# A nanobody against a bacterial association-domain protein

A glutamine projects from a helix of the target, and the CDR3 loop of a nanobody gathers around it. Its side chain offers methylene groups to pack against and an amide for hydrogen bonding. The target is a bacterial protein containing a calcium/calmodulin-dependent protein kinase II association domain, and the sequence used may cover only one domain.

Target sequence: MNSTDTAAIEALFDRWNASLQTGDPKAVVKNYAERSILLPTVSNVPRLTAEEKEDYFVHFLTNEPSGVIDMRQITMNGDLAIDSGLYTFTFGKTGQKVKARYSFAYQNIDGEWLIVSHHSSAMPEAE

Starting nanobody sequence: QVQLQESGGGLVQPGGSLRLSCAASGFTSDTFLESWVRQAPGEGREWVSYILSSDGSTYYADSVKGRFTIARDNVKNTLYLLMDSLKSDDTAVYYCARIDFTYKGYGLAATRKVWGQGTQVTVSS

Backbone model:
């Protein structure tokens, strides 16, 4: 694993997570490629269009979420990268913490790394 | 105490330009997001643009992309918004906002959110 290459991919989660702090769904969705899929933890409906992703984030952002990576593995090949692991959200509205499993797939499109697939799922077992 | 102070607002004709400034003082974090957020009368807040200190990445709302430029002078701790080709729809109070982070595990955790008091921009013929 080349630290310079993986550092660029690590920064993409920081960018996505920082965008959550705006509370603006449109700012969050800018992290996603035009052709991309969001498979969110708490909705049965895959989000394909920007509007569908915004709809999910309108609801998610009301919790004032802030995420921290707990465990991570990054794999890169050319213009494609996958960052998978565990993250914990602290919800500023309630103080509640929720751990989840994630995969972010990124593609470099015209010099910009964008999310092409984002899957988040609940932990199946109690802590 | 931490403080953000905006300046540079005013009255301008459509097609004109303005440069907003936001002087930051008292902050010690090296990892932060600094942004311009606007609110027109009777409207919600709209994140116009921001810059993330960790990698220099920027965001622009679709409504201002290609017309507005965000920049930061790290020596003066001052955030700028260069607004070109102004339209009547750009009329709003413009706020500077800063979110500080600290690294926790492998990611960033927000520790502080600060807002300035705003500067009025009015675009009218």
């Amino acid at each position: 694993m080349n630290s310079t290459d993986t550092a660029a991919i690590e920064a993409l989660f920081d960018r996505w997570n920082a965008s959550l702090q705006t509370g603006d769904p449109k700012a969050v969705v800018k992290n996603y490629a035009e052709r991309s899929i969001l498979l969110p933890t708490v909705s049965n409906v895959p989000r394909l269009t920007a509007e569908e992703k915004e709809d999910y984030f309108v609801h998610f952002l009301t919790n004032e979420p802030s995420g921290v990576i707990d465990m991570r593995q990054i794999t890169m090949n050319g213009d494609l990268a996958i960052d998978s692991g565990l993250y914990t959200f602290t919800f500023g509205k309630t103080g509640q913490k929720v751990k989840a499993r994630y995969s972010f797939a990124y593609q470099n499109i015209d010099g910009e790394w964008l999310i092409v697939s984002h899957h988040s799922s609940a932990m199946p077992e109690a802590e | 105490q931490v403080q953000l102070q905006e300046s540079g607002g005013g009255l301008v004709q459509p097609g004109g330009s303005l440069r907003l400034s936001c002087a930051a003082s008292g902050f010690t974090s090296d990892t932060f997001l600094e942004s311009w957020v606007r609110q027109a009368p009777g409207e919600g807040r709209e994140w116009v643009s921001y810059i993330l200190s960790s990698d220099g990445s920027t965001y622009y709302a679709d409504s201002v992309k290609g017309r507005f430029t965000i920049a930061r002078d790290n020596v003066k701790n001052t955030l700028y918004l260069l607004m070109d080709s102004l339209k009547s729809d750009d009329t709003a109070v413009y706020y500077c906002a800063r979110i500080d982070f600290t690294y926790k595990g492998y990611g960033l955790a927000a520790t502080r959110k600060v807002w300035g008091q705003g500067t009025q921009v009015t675009v009218s013929s």

All structures and binding effects described here are computed predictions, and none is an experimental finding. Numbering runs sequentially along each chain and follows no antibody scheme.

The glutamine is target Q21, and its helix also presents A11, D14, R15, A18 and T22. The nanobody's CDR1 and CDR2 lie against this helix, while CDR3 reaches across to a target strand at V68 and I69. Each candidate is compared with the parent, the best design so far, which at first is the starting nanobody.

## CDR2 and CDR3 along the target helix

The first candidate carries Y50N in CDR2, where the tyrosine rests against target T22. The substitution is predicted to impair binding. No reliable pose emerges, but asparagine probably cannot replace the broad surface that the ring offers to the threonine.

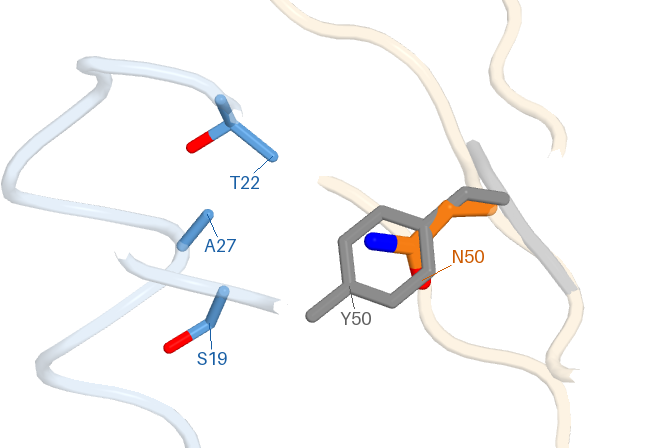
Y50N is overlaid on the parent's pose, with the old side chain in gray, the new one in orange, and target S19, T22 and A27 in blue. The close-ups each come from a single predicted structure, whose polar contacts are dashed; the discussion ignores those that don't recur across predictions.

Also in CDR2, D55T replaces an aspartate that only grazes target A11. This candidate is inferior by the score, and its placement is uncertain. So faint a contact does not explain the loss, though a β-branched residue may suit the loop less well.

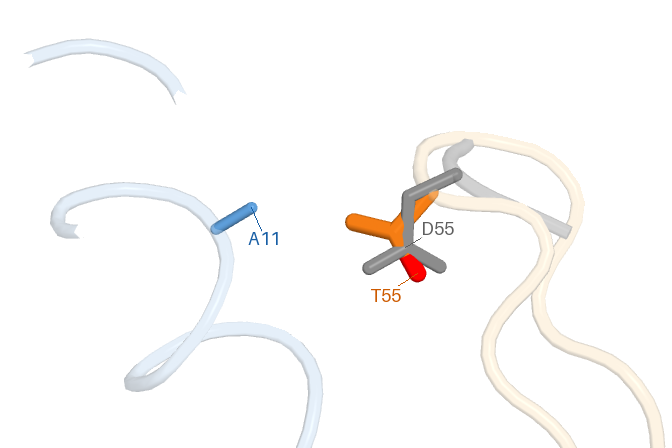
D55T is shown beside target A11.

In CDR3, K113L changes a lysine that lies against target Q21 and hydrogen-bonds to it. The modelled interaction gets weaker. Leucine's contacts cannot be assigned, but its side chain has no donor for the glutamine's amide, which is a likely cost.

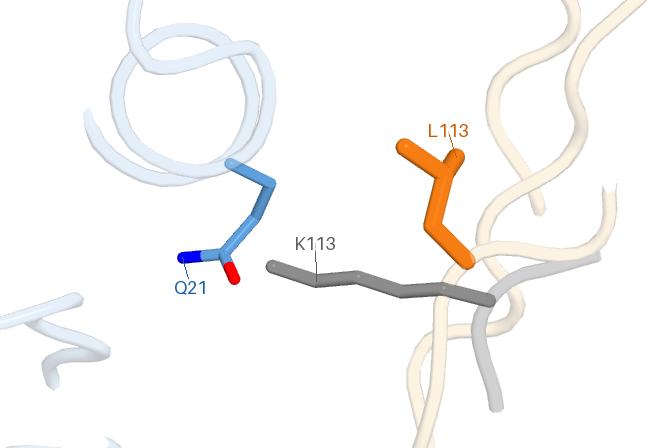
K113L is laid onto the parent's pose near target Q21.

Y103W enlarges a CDR3 ring that just brushes target D14. The substitution is expected to hurt, and it yields no dependable pose. Extra aromatic surface presumably has little to offer a carboxylate.

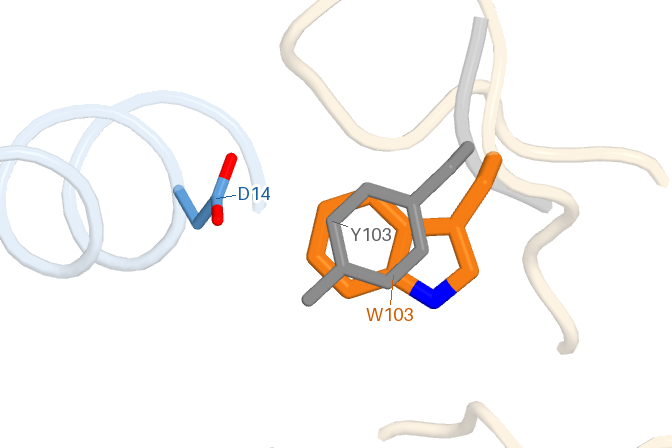
Y103W is shown with target D14.

D55L returns to the CDR2 aspartate at the edge of target A11. The candidate is expected to be a weaker binder, and its position on the target is unresolved. Since threonine and leucine both lose ground, aspartate may matter for the shape or solvation of the loop.

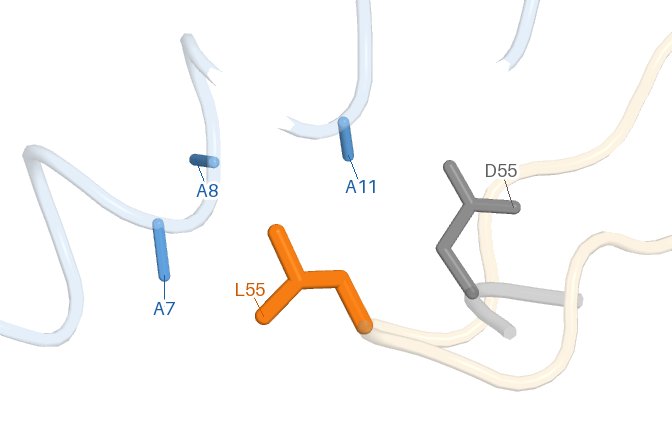
D55L appears with target A7, A8 and A11.

## The CDR3 loop and CDR1

T111P alters a CDR3 threonine that has no lasting contact with the target. By the score, the result is inferior to the parent. No clear pose is available to explain this, although proline removes a backbone NH and may impose an unsuitable bend at this point.

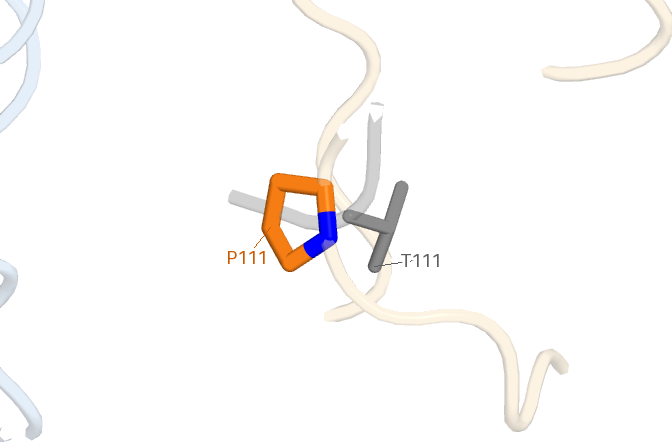
T111P is overlaid on the parent's pose, with no target residue near enough to draw.

Nearby, A109G removes a methyl group that lightly touches target S66 and V68. The modelled interaction weakens, and the complex has no well-defined arrangement. Glycine may loosen CDR3, raising the cost of ordering it against the strand.

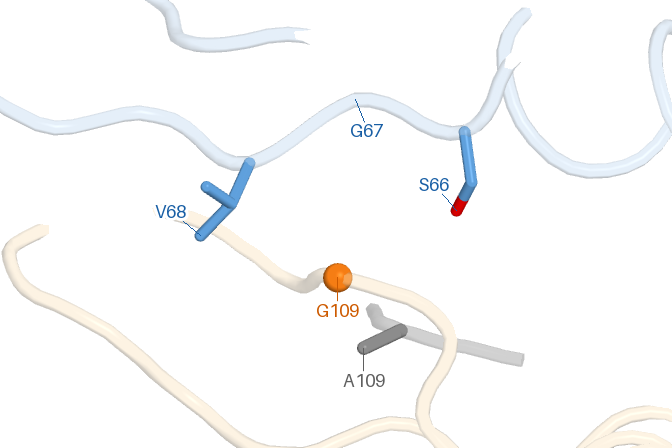
A109G is shown alongside target S66, G67 and V68.

In CDR1, the leucine that sits against target A18 becomes its isomer through L33I. This is predicted to impair binding. Isoleucine's contacts are uncertain, but moving the branch toward the backbone could spoil a close fit over the small alanine.

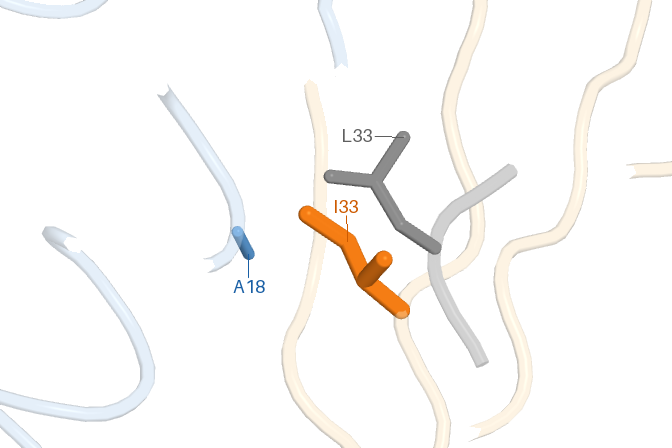
L33I is shown next to target A18.

Y103F takes the hydroxyl from the CDR3 tyrosine that skims target D14. A weaker binder is expected, and no trustworthy pose is found. One reading is that a wholly nonpolar ring makes a poorer neighbour for the charged aspartate.

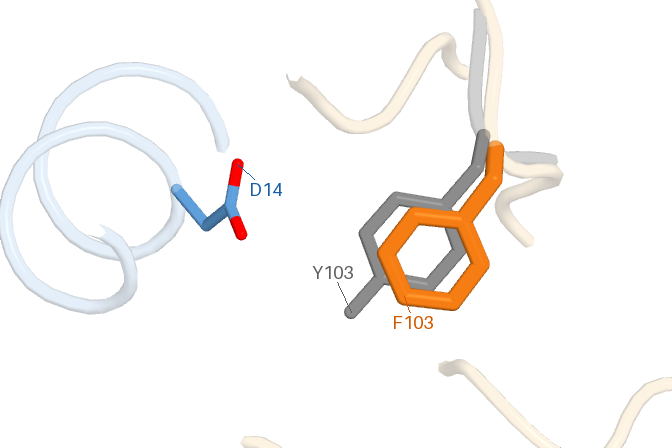
Y103F appears beside target D14.

E34M replaces a CDR1 glutamate that makes no consistent contact with the target. The candidate is inferior by the score and cannot be placed with confidence. The contacts offer no explanation, so any role of the glutamate may lie within the nanobody itself.

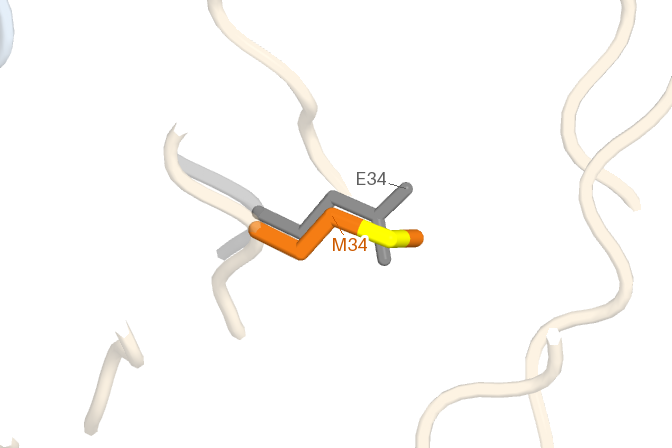
E34M is shown with no target residue close enough to include.

## CDR3 around target D14 and Q21

L108N changes a leucine that leans on target D14 and makes a backbone hydrogen bond to target N17. The substitution is expected to hurt. The new geometry is unsettled, but a polar amide probably substitutes poorly for leucine's hydrocarbon packing.

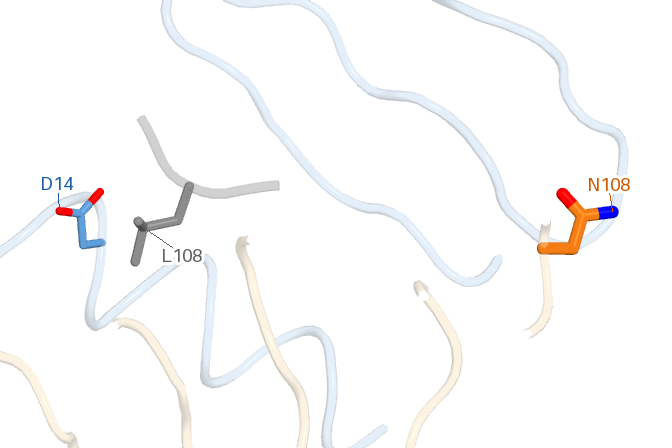
L108N is laid onto the parent's pose beside target D14.

A110S adds a hydroxyl to the binder alanine that nestles against target Q21. The modelled interaction gets weaker, with no reliable pose to inspect. The hydroxyl may give up water without finding a partner, in a spot better suited to nonpolar contact.

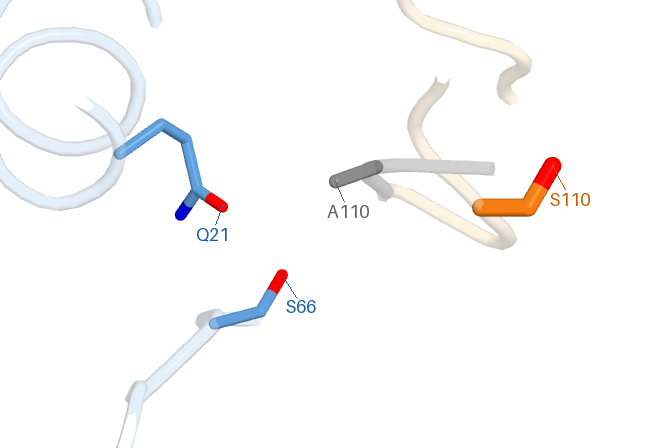
A110S is shown with target Q21 and S66.

With K113N, a short amide replaces the lysine that contacts and hydrogen-bonds to target Q21. This candidate is expected to bind more weakly, and its contacts remain undefined. Asparagine can donate a hydrogen bond, so the results for it and leucine together suggest that lysine's reach or charge matters.

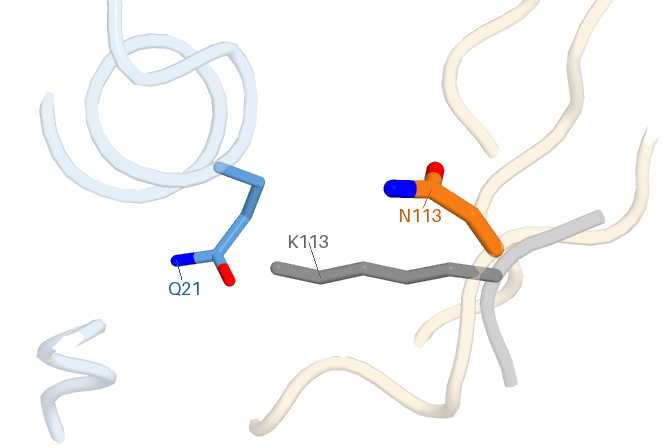
K113N appears next to target Q21.

Y103D puts an acid in place of the tyrosine at the fringe of target D14. It is predicted to impair binding, and the starting nanobody remains the parent. Repulsion between the carboxylates is a plausible cause, though there is no firm pose to confirm it.

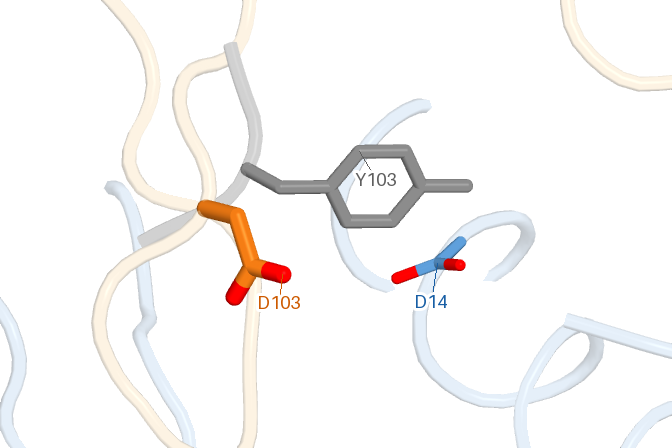
Y103D is shown near target D14.

A110P exchanges the alanine lying against target Q21 for proline. The modelled interaction gets far stronger, and this candidate becomes the parent. Binder P110 keeps the contact with target Q21 and also meets target S66. Elsewhere, binder L52 gains contact with target A18, while binder K104 and Y106 lose their packing against target V68 and D70, respectively.

The proline ring probably supplies nonpolar surface between helix and strand, which serine could not, and it may hold CDR3 in a suitable shape. The opposite result for T111P suggests that such a constraint must be placed precisely.

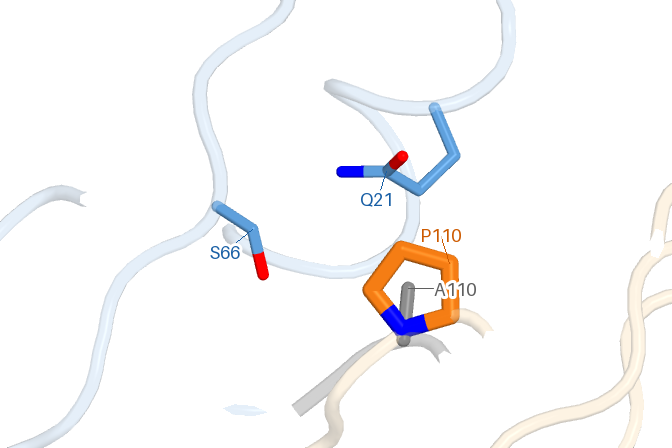
A110P is shown with target Q21 and S66.

On the parent carrying P110, L108Q replaces the leucine that packs against target D14 and bonds through its backbone to target N17. The candidate is far inferior by the score and is set aside. Its pose is uncertain, but amides of two lengths have now fared poorly here, which points to a need for hydrophobic bulk.

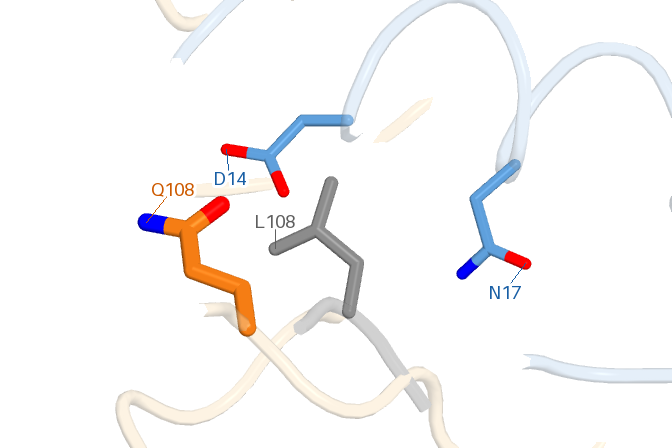
L108Q appears with target D14 and N17.

I99V trims one carbon from a CDR3 isoleucine that touches target Q21. The substitution is predicted to improve binding and is carried forward with A110P. Valine still meets target Q21, while binder W47 loses a hydrogen bond to the backbone of target T22. These contacts do not account for the gain, though the smaller side chain may let the loop settle more easily around the glutamine.

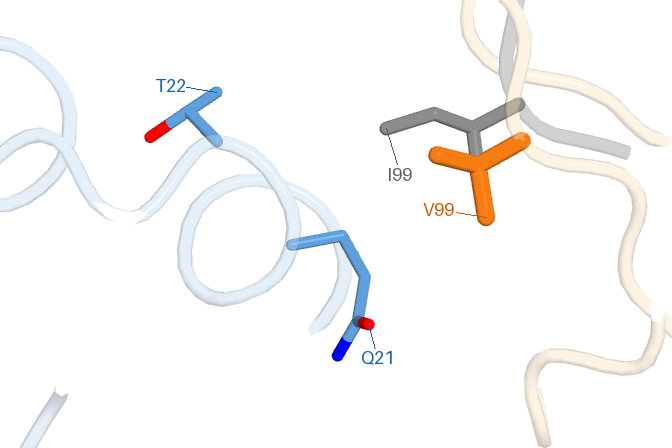
I99V is shown beside target Q21 and T22.

Y103R, made on the parent with V99 and P110, puts arginine where tyrosine scarcely reaches target D14. This candidate is expected to be a stronger binder, and it is kept. Binder R103 forms a salt bridge with target D14. Relative to the parent, binder Y106 gains a backbone-to-backbone hydrogen bond with target I69, also seen in the starting design, and binder L108 loses its backbone bond to target N17. Charge pairing is the likely benefit, since tryptophan, phenylalanine and aspartate offer no positive charge, although those were tried on the starting design.

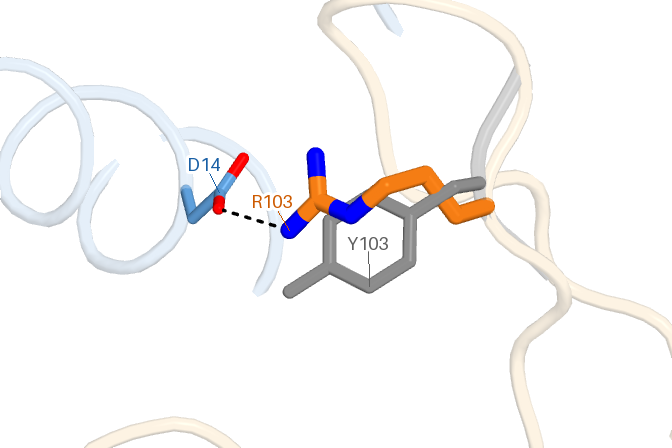
Y103R is shown with target D14.

## The interface as a whole

The best design overall combines I99V, Y103R and A110P. It is far superior to the start by the score, and its interface is predicted with confidence.

Final nanobody sequence: QVQLQESGGGLVQPGGSLRLSCAASGFTSDTFLESWVRQAPGEGREWVSYILSSDGSTYYADSVKGRFTIARDNVKNTLYLLMDSLKSDDTAVYYCARVDFTRKGYGLAPTRKVWGQGTQVTVSS

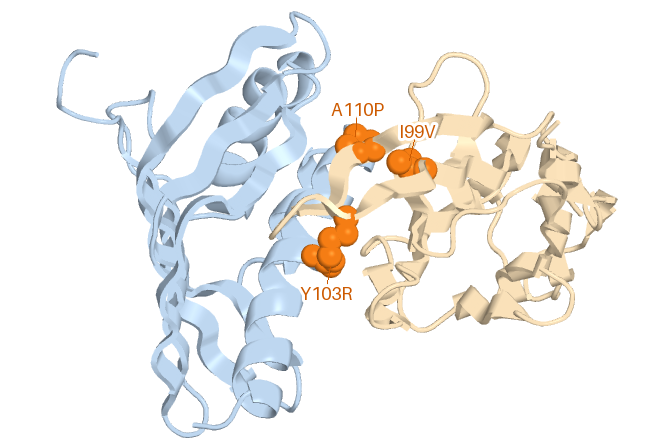
The whole final complex is shown with the target in pale blue, the binder in pale orange, and the side chains that differ from the start as orange spheres.

The predictions favor a binder that surrounds target Q21 with closely fitted CDR3 side chains. Proline at binder position 110 gives the largest predicted gain and spans target Q21 and S66. Valine is preferred to isoleucine at 99, and lysine at 113 supplies a hydrogen bond to the glutamine. At target D14, the favored partners are arginine at 103 for the charge and leucine at 108 for packing, with the leucine's backbone bonding to target S66 in the final model. Target T22 is better served by tyrosine than by asparagine at binder position 50.

Other modelled contacts extend the interface, though no candidate tests them. Binder F101 covers target A18 and Q21, binder L52 and S57 meet target R15, and binder Y106 pairs with the target strand at I69. Binder W47 lies against target T22 and D24, and binder Y59 against target A27 and K30. That lysine forms a salt bridge with binder D62, although the like charge of binder K65 is close by.

The predictions disfavor polar amides at binder position 108, serine at 110, leucine or asparagine at 113, and an acid or a more hydrophobic ring at 103. They also argue against glycine at 109 and proline at 111, and for keeping binder L33, E34 and D55 over the replacements tried, even where direct contact with the target is slight or absent.